# Fitting a minibinder to SirA, one side chain at a time

A site that mixes hydrophobic side chains with charges of both signs poses a chemical problem: a binder has to cover the greasy parts without stranding polar groups away from water. The sulfur transfer protein SirA from Megamonas presented such a surface to an 83-residue helical minibinder.

Target sequence: MEILDARGLSCPEPVIMLSKAMMSKENKYQMIVDSPTAKENVSNYGKKQGYNVNITEQNGEYTLTFTK

Starting binder: PSEEELIREELEREIRKMLERLKEKFGLSPEQVERLYRQVRRYVEEAIEEGFSEEQLRDFLEVIYDTFENELREHPFYFRLAG

Predicted structure:
Amino acid sequence: MEILDARGLSCPEPVIMLSKAMMSKENKYQMIVDSPTAKENVSNYGKKQGYNVNITEQNGEYTLTFTK
Amino acid sequence: PSEEELIREELEREIRKMLERLKEKFGLSPEQVERLYRQVRRYVEEAIEEGFSEEQLRDFLEVIYDTFENELREHPFYFRLAG
Repeated sequence: MEILDARGLSCPEPVIMLSKAMMSKENKYQMIVDSPTAKENVSNYGKKQGYNVNITEQNGEYTLTFTK
Repeated sequence: PSEEELIREELEREIRKMLERLKEKFGLSPEQVERLYRQVRRYVEEAIEEGFSEEQLRDFLEVIYDTFENELREHPFYFRLAG
């Protein structure tokens, strides 16, 4: 399916988007955000849901990969 | 009334209760409460359209509450505007 695109969204929108996606209970999700605050918030949420979180940064954008 | 309408009415009450808790905890103004209400209502309406069960909607409201509480705690801007 694809990367969840939360660029341009202010808090709390990226966490809201991720939480809805995680209702499907899959073992991998990816999201891209464009602020350090959003990156921290979605990372913390993913960890709270039991996922390992890997973050890569390129050109001010953060790609988070959530795996179980 | 339809089952969907009954669920929406019950969720409306839960949303208002959630926002009252935030208002009291952080001293939000009526304008701030109304803005948050419109945001939460939009989130919940979209989730209903996506087919969330009642249990999923209740879990979602809890996530929304925790998210707003963290934002208000970490962003004094919201706190000062509530004064």

Every structure and binding outcome here came from computation rather than measurement.

At the start, the binder's second helix paired R42 with target E13, and E46 and E50 with target K20. Its third helix covered target P12, V15, I16, M23 and Y45. Each trial changed the baseline, meaning the best design so far.

## Trial 1: F52->K

Variant F52->K showed essentially no change in predicted affinity. This loop phenylalanine had rested against target K20 and M23, while lysine kept only M23, perhaps through its long hydrocarbon stem. The baseline retained F52.

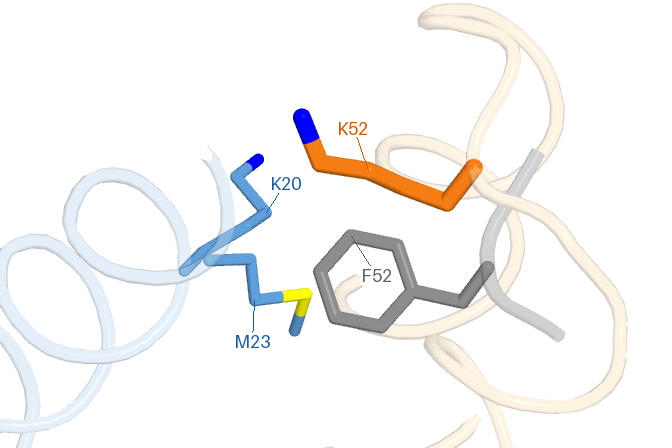
F52->K beside target K20 and M23, with the old side chain gray, the new one orange and target residues blue. Dashes in these pictures mark polar contacts in a single prediction; the text counts only contacts that most of the models share.

## Trial 2: T67->Y

For the T67->Y variant, the predicted strength of binding shrank. Threonine, on the third helix, had nestled against target P12 and V15. The variant could not be placed reliably, so crowding by the large ring was only a plausible explanation. T67 stayed.

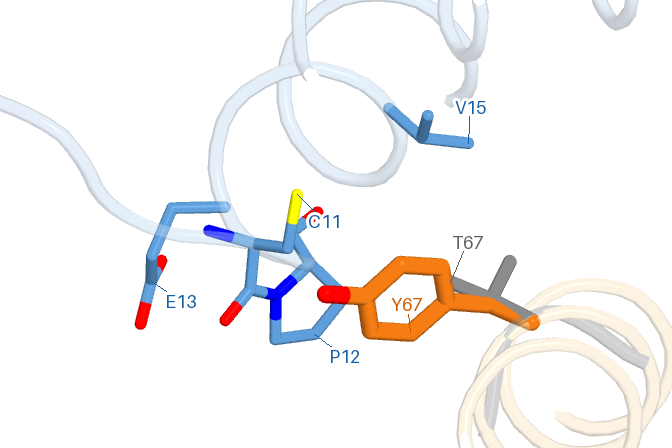
T67->Y laid onto the earlier design's pose, near target C11, P12, E13 and V15.

## Trial 3: E71->D

According to the structural model, E71->D left binding about the same. The third-helix glutamate had touched target C11 and hydrogen-bonded to target N41. The shorter aspartate only grazed them, suggesting that those interactions contributed little. It was not kept.

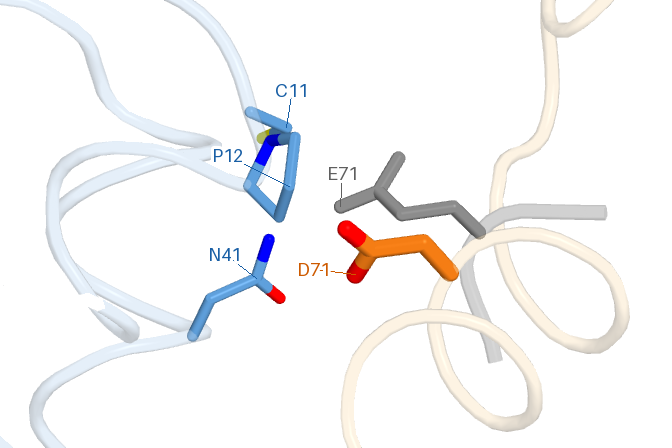
E71->D with target C11, P12 and N41.

## Trial 4: E24->R

Introduced into this binder, E24->R was neutral for predicted binding. Neither side chain made lasting contact with the target from the first helix, probably explaining why reversing the charge mattered so little. E24 remained.

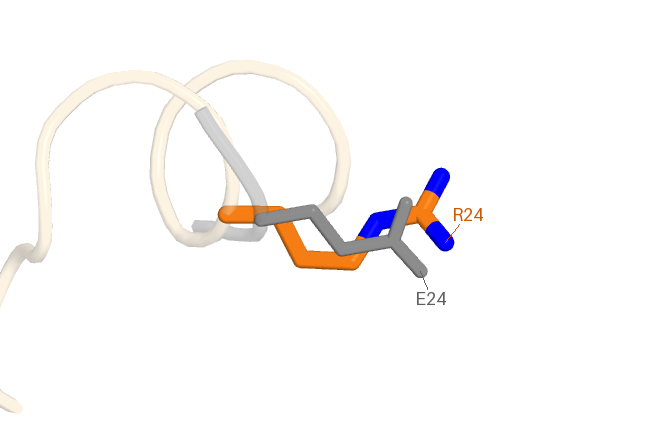
E24->R, with no target residue near enough to draw.

## Trial 5: E46->D

The E46->D variant was predicted to leave the binder less able to bind. Glutamate had formed a salt bridge with target K20, and the variant had no dependable bound arrangement. Aspartate carries the same charge but is one carbon shorter, so reach may have mattered. E46 stayed.

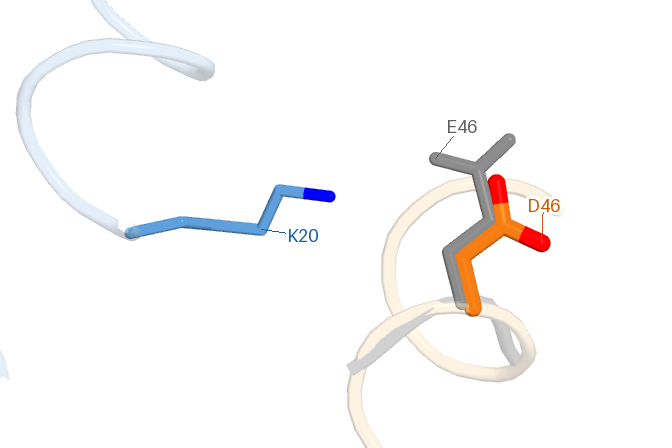
E46->D superimposed on the earlier design's pose, beside target K20.

## Trial 6: T67->I

With T67->I, modelled binding came out stronger than for the baseline. Where threonine had met target P12 and V15, isoleucine lay against V15, I16 and Y45. It keeps threonine's branch near the backbone but replaces the hydroxyl with hydrocarbon, which likely suited this nonpolar patch.

The gain came even though binder F60, V63 and F68 loosened from target I16, Y45 and P12, respectively. I67 entered the baseline.

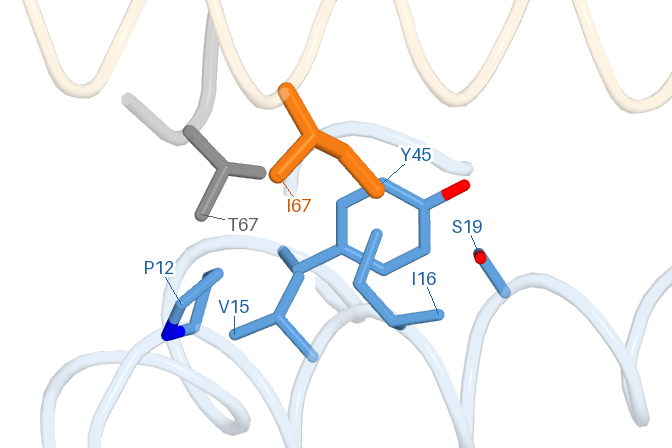
T67->I among target P12, V15, I16, S19 and Y45.

## Trial 7: F68->Y

Variant F68->Y brought no appreciable change in computed affinity. On the third helix, phenylalanine had only brushed target P12 and I16. Tyrosine settled against P12, and binder F60 regained target I16, yet the added contact gave no evident benefit. F68 was retained.

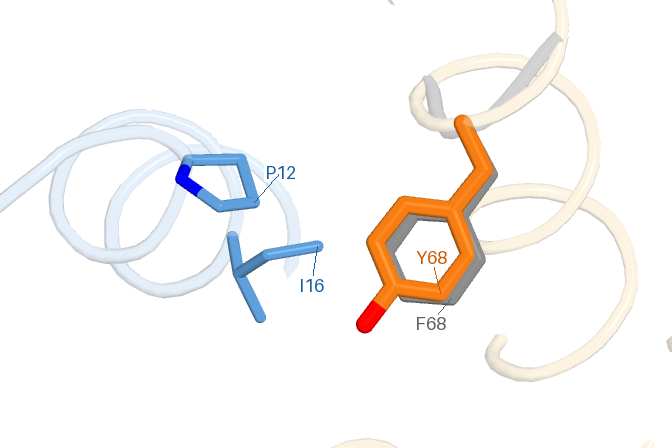
F68->Y beside target P12 and I16.

## Trial 8: V63->N

For the V63->N variant, the predicted strength of binding grew. Valine, on the third helix, had skimmed target S19, M23 and Y45. Asparagine hydrogen-bonded to S19, and binder F60 again leaned on target I16. Giving the serine hydroxyl a polar partner probably helped. N63 was carried forward with I67.

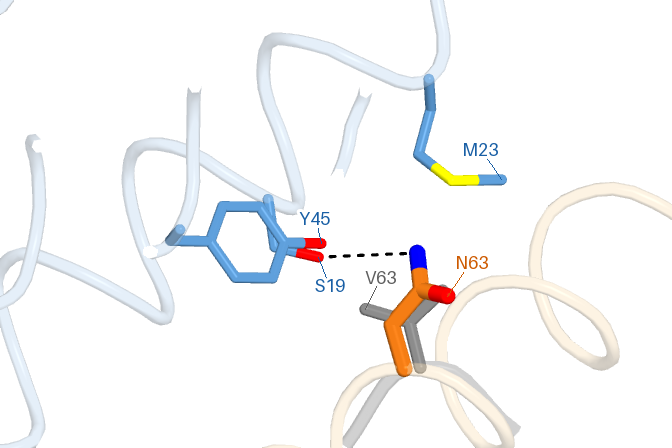
V63->N with target S19, M23 and Y45.

## Trial 9: I67->L

According to the structural model, I67->L greatly decreased binding. Leucine kept target V15 and I16 but traded Y45 for P12, while binder I64 lost its hold on target I16. Because leucine and isoleucine are isomers, the position of the branch appeared to matter beyond hydrophobicity alone. I67 stayed.

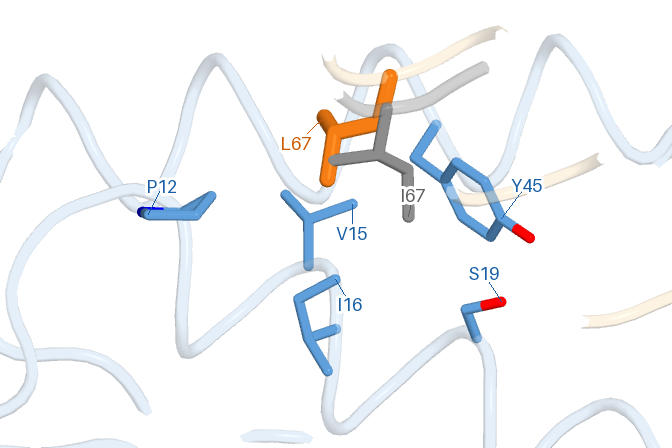
I67->L among target P12, V15, I16, S19 and Y45.

## Trial 10: F68->Y

Introduced into the baseline that now carried N63, F68->Y was neutral for predicted binding. Here either ring rested on target P12. Binder Y78 also gained contact with target C11, including a hydrogen bond to its backbone, without apparent advantage. The change was set aside.

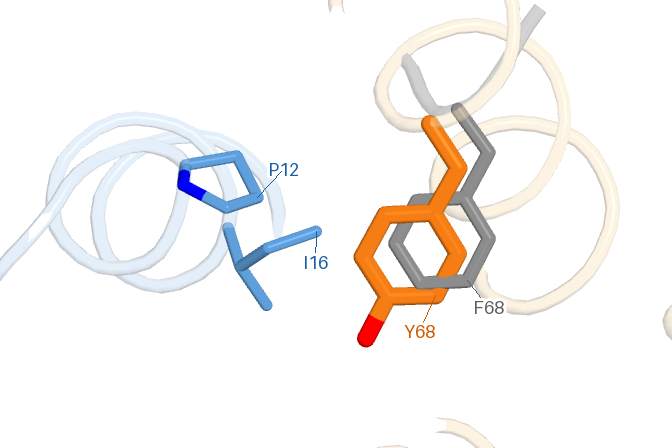
F68->Y near target P12 and I16.

## Trial 11: F52->H

The F52->H variant was expected to bind less well. Histidine kept target M23 but lost K20. Binder F60 gained target S19 and M23, while binder D59 lost that methionine. Lysine had also given up target K20, without penalty on an earlier baseline, so the contacts did not fully explain this result. F52 stayed.

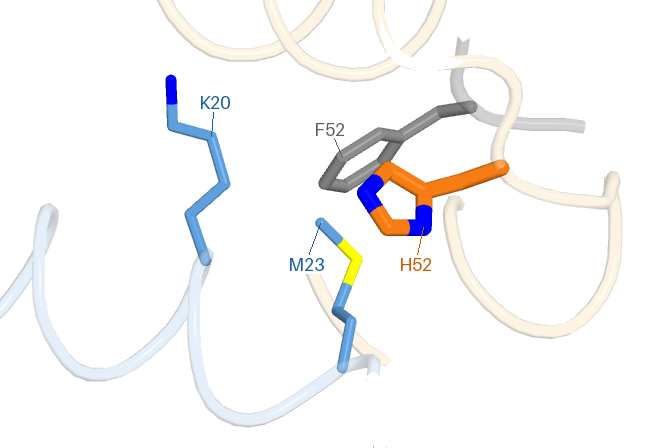
F52->H beside target K20 and M23.

## Trial 12: Q56->F

With Q56->F, predicted binding came out far weaker than for the baseline. This third-helix glutamine had only grazed target M23, and the variant yielded no trustworthy placement. So slight a contact could not explain the large loss. Q56 was retained.

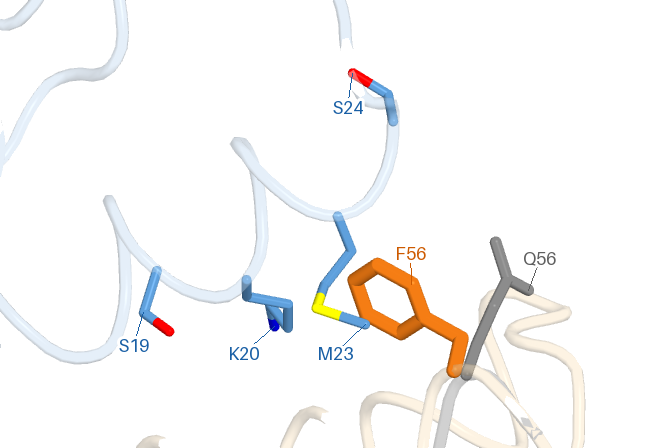
Q56->F laid onto the earlier design's pose, near target S19, K20, M23 and S24.

## Trial 13: E46->L

Variant E46->L showed a loss in predicted affinity. The salt bridge to target K20 disappeared, and leucine found no stable contact in its place. Together with the aspartate result, this suggested that the position needed both negative charge and length. E46 remained.

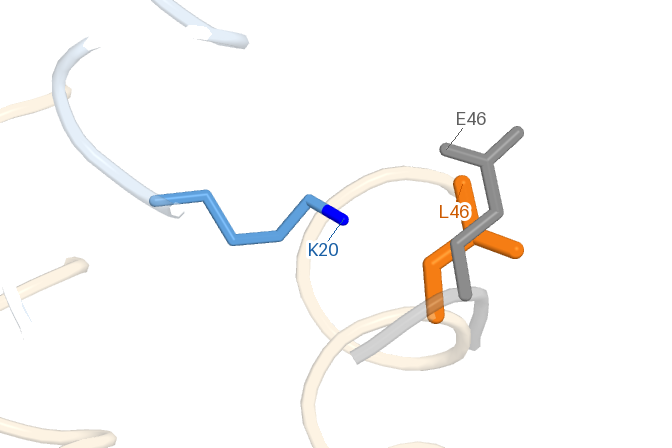
E46->L beside target K20.

## Trial 14: E71->V

For the E71->V variant, computed binding grew stronger. In this baseline, glutamate had lain against target P12. Valine met target C11 instead, while binder F60 gained target S19 and binder Y78 gained target P12. A compact nonpolar group plausibly suited this cysteine and proline loop better than an acid. V71 joined the baseline.

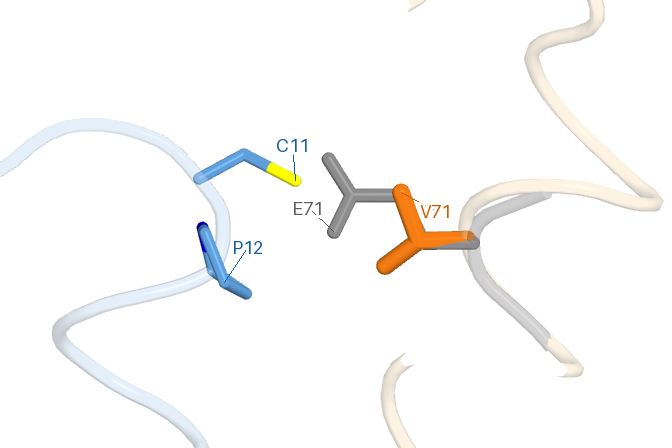
E71->V with target C11 and P12.

## Trial 15: E50->D

According to the structural model, E50->D left binding essentially unaffected. Glutamate had both lain along target K20 and paired with its charge. Aspartate kept only the salt bridge, and binder E46 lost its own bridge to that lysine. Shortening seemed better tolerated here than at binder position 46, but E50 stayed.

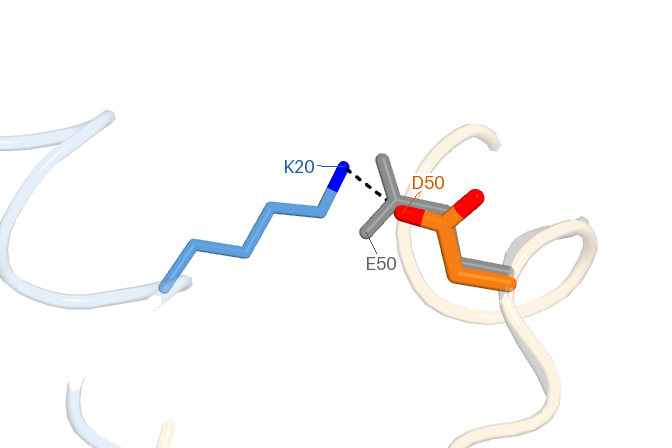
E50->D beside target K20.

## Trial 16: F68->L

Introduced into this binder, F68->L was a neutral change for modelled binding. Leucine covered target P12 as phenylalanine had, suggesting that an aromatic ring was unnecessary. Binder Q56 gained target M23, and binder F60 lost target S19. The baseline kept F68.

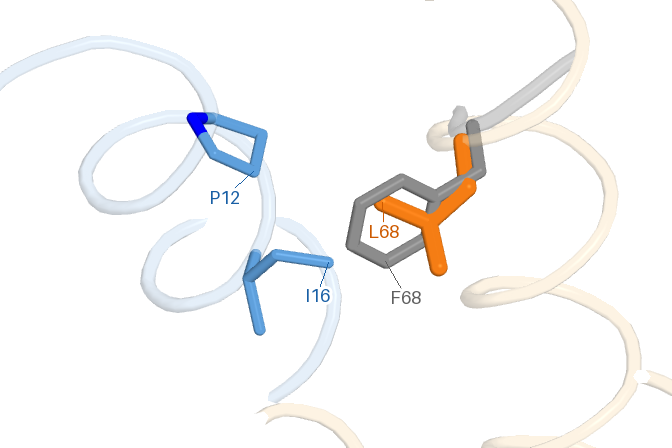
F68->L with target P12 and I16.

## Trial 17: I67->Q

The I67->Q variant was predicted to leave the binder far less able to bind. Like leucine, glutamine touched target P12, V15 and I16 and missed Y45. Binder F68 and V71 gained target I16 and P12, respectively. However, binder N63 and F60 lost their interactions with target S19, and binder E50 no longer lay along target K20. A flexible, polar side chain probably fitted this patch poorly. I67 stayed.

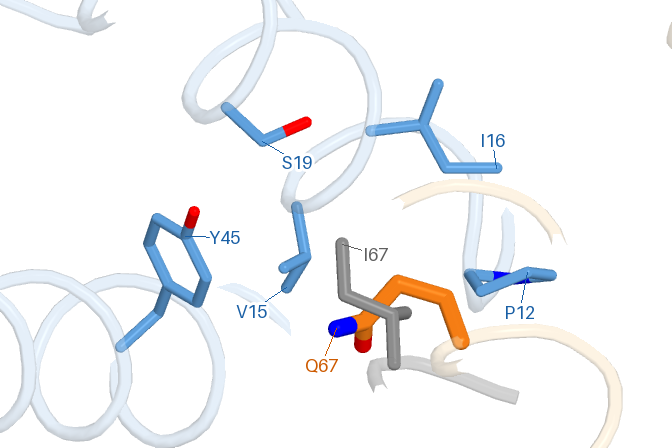
I67->Q among target P12, V15, I16, S19 and Y45.

## Trial 18: V71->I

With V71->I, predicted binding came out about equal to the baseline. Isoleucine kept target C11 and added P12, while binder F60 gained target M23. The extra carbon apparently fitted but offered little, so V71 remained.

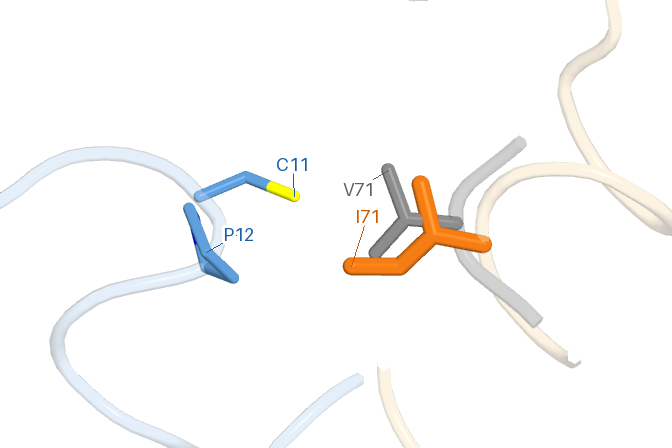
V71->I beside target C11 and P12.

## The design with T67->I, V63->N and E71->V

The best design combined T67->I, V63->N and E71->V, all on the third helix. Its predicted binding was far better than that of the starting design, and its interface was modelled with confidence.

Final binder: PSEEELIREELEREIRKMLERLKEKFGLSPEQVERLYRQVRRYVEEAIEEGFSEEQLRDFLENIYDIFENVLREHPFYFRLAG

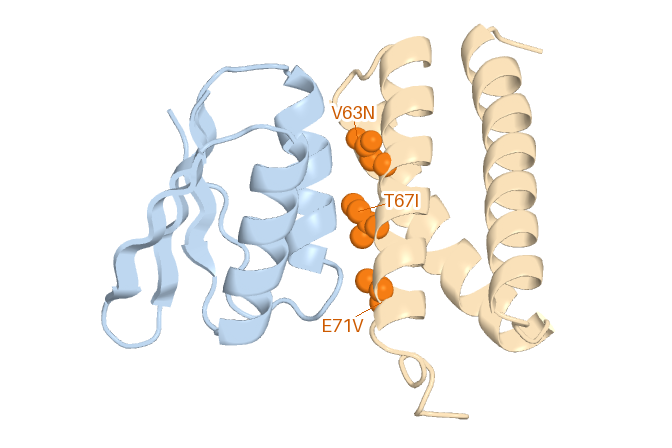
The final complex, with the target pale blue, the binder pale orange and the changed side chains as orange spheres.

## What this target wants from a binder

The predictions favored isoleucine at binder position 67, against target V15, I16 and Y45. Around it, they preferred asparagine at 63 to hydrogen-bond with target S19, and valine or isoleucine at 71 against target C11. Binder F60 and I64 added hydrophobic cover over target I16, while position 68 accepted phenylalanine, tyrosine or leucine against target P12.

For target K20, the predictions favored glutamate at binder position 46 and allowed either acid at 50. Binder R42 and Y43 engaged target E13 in both the starting and final models, though neither was varied.

On the binder, the predictions argued against tyrosine, leucine or glutamine at 67, aspartate or leucine at 46, histidine at 52 and phenylalanine at 56. Overall, they favored matching shape and polarity to each part of the site, since added contacts alone often brought no gain.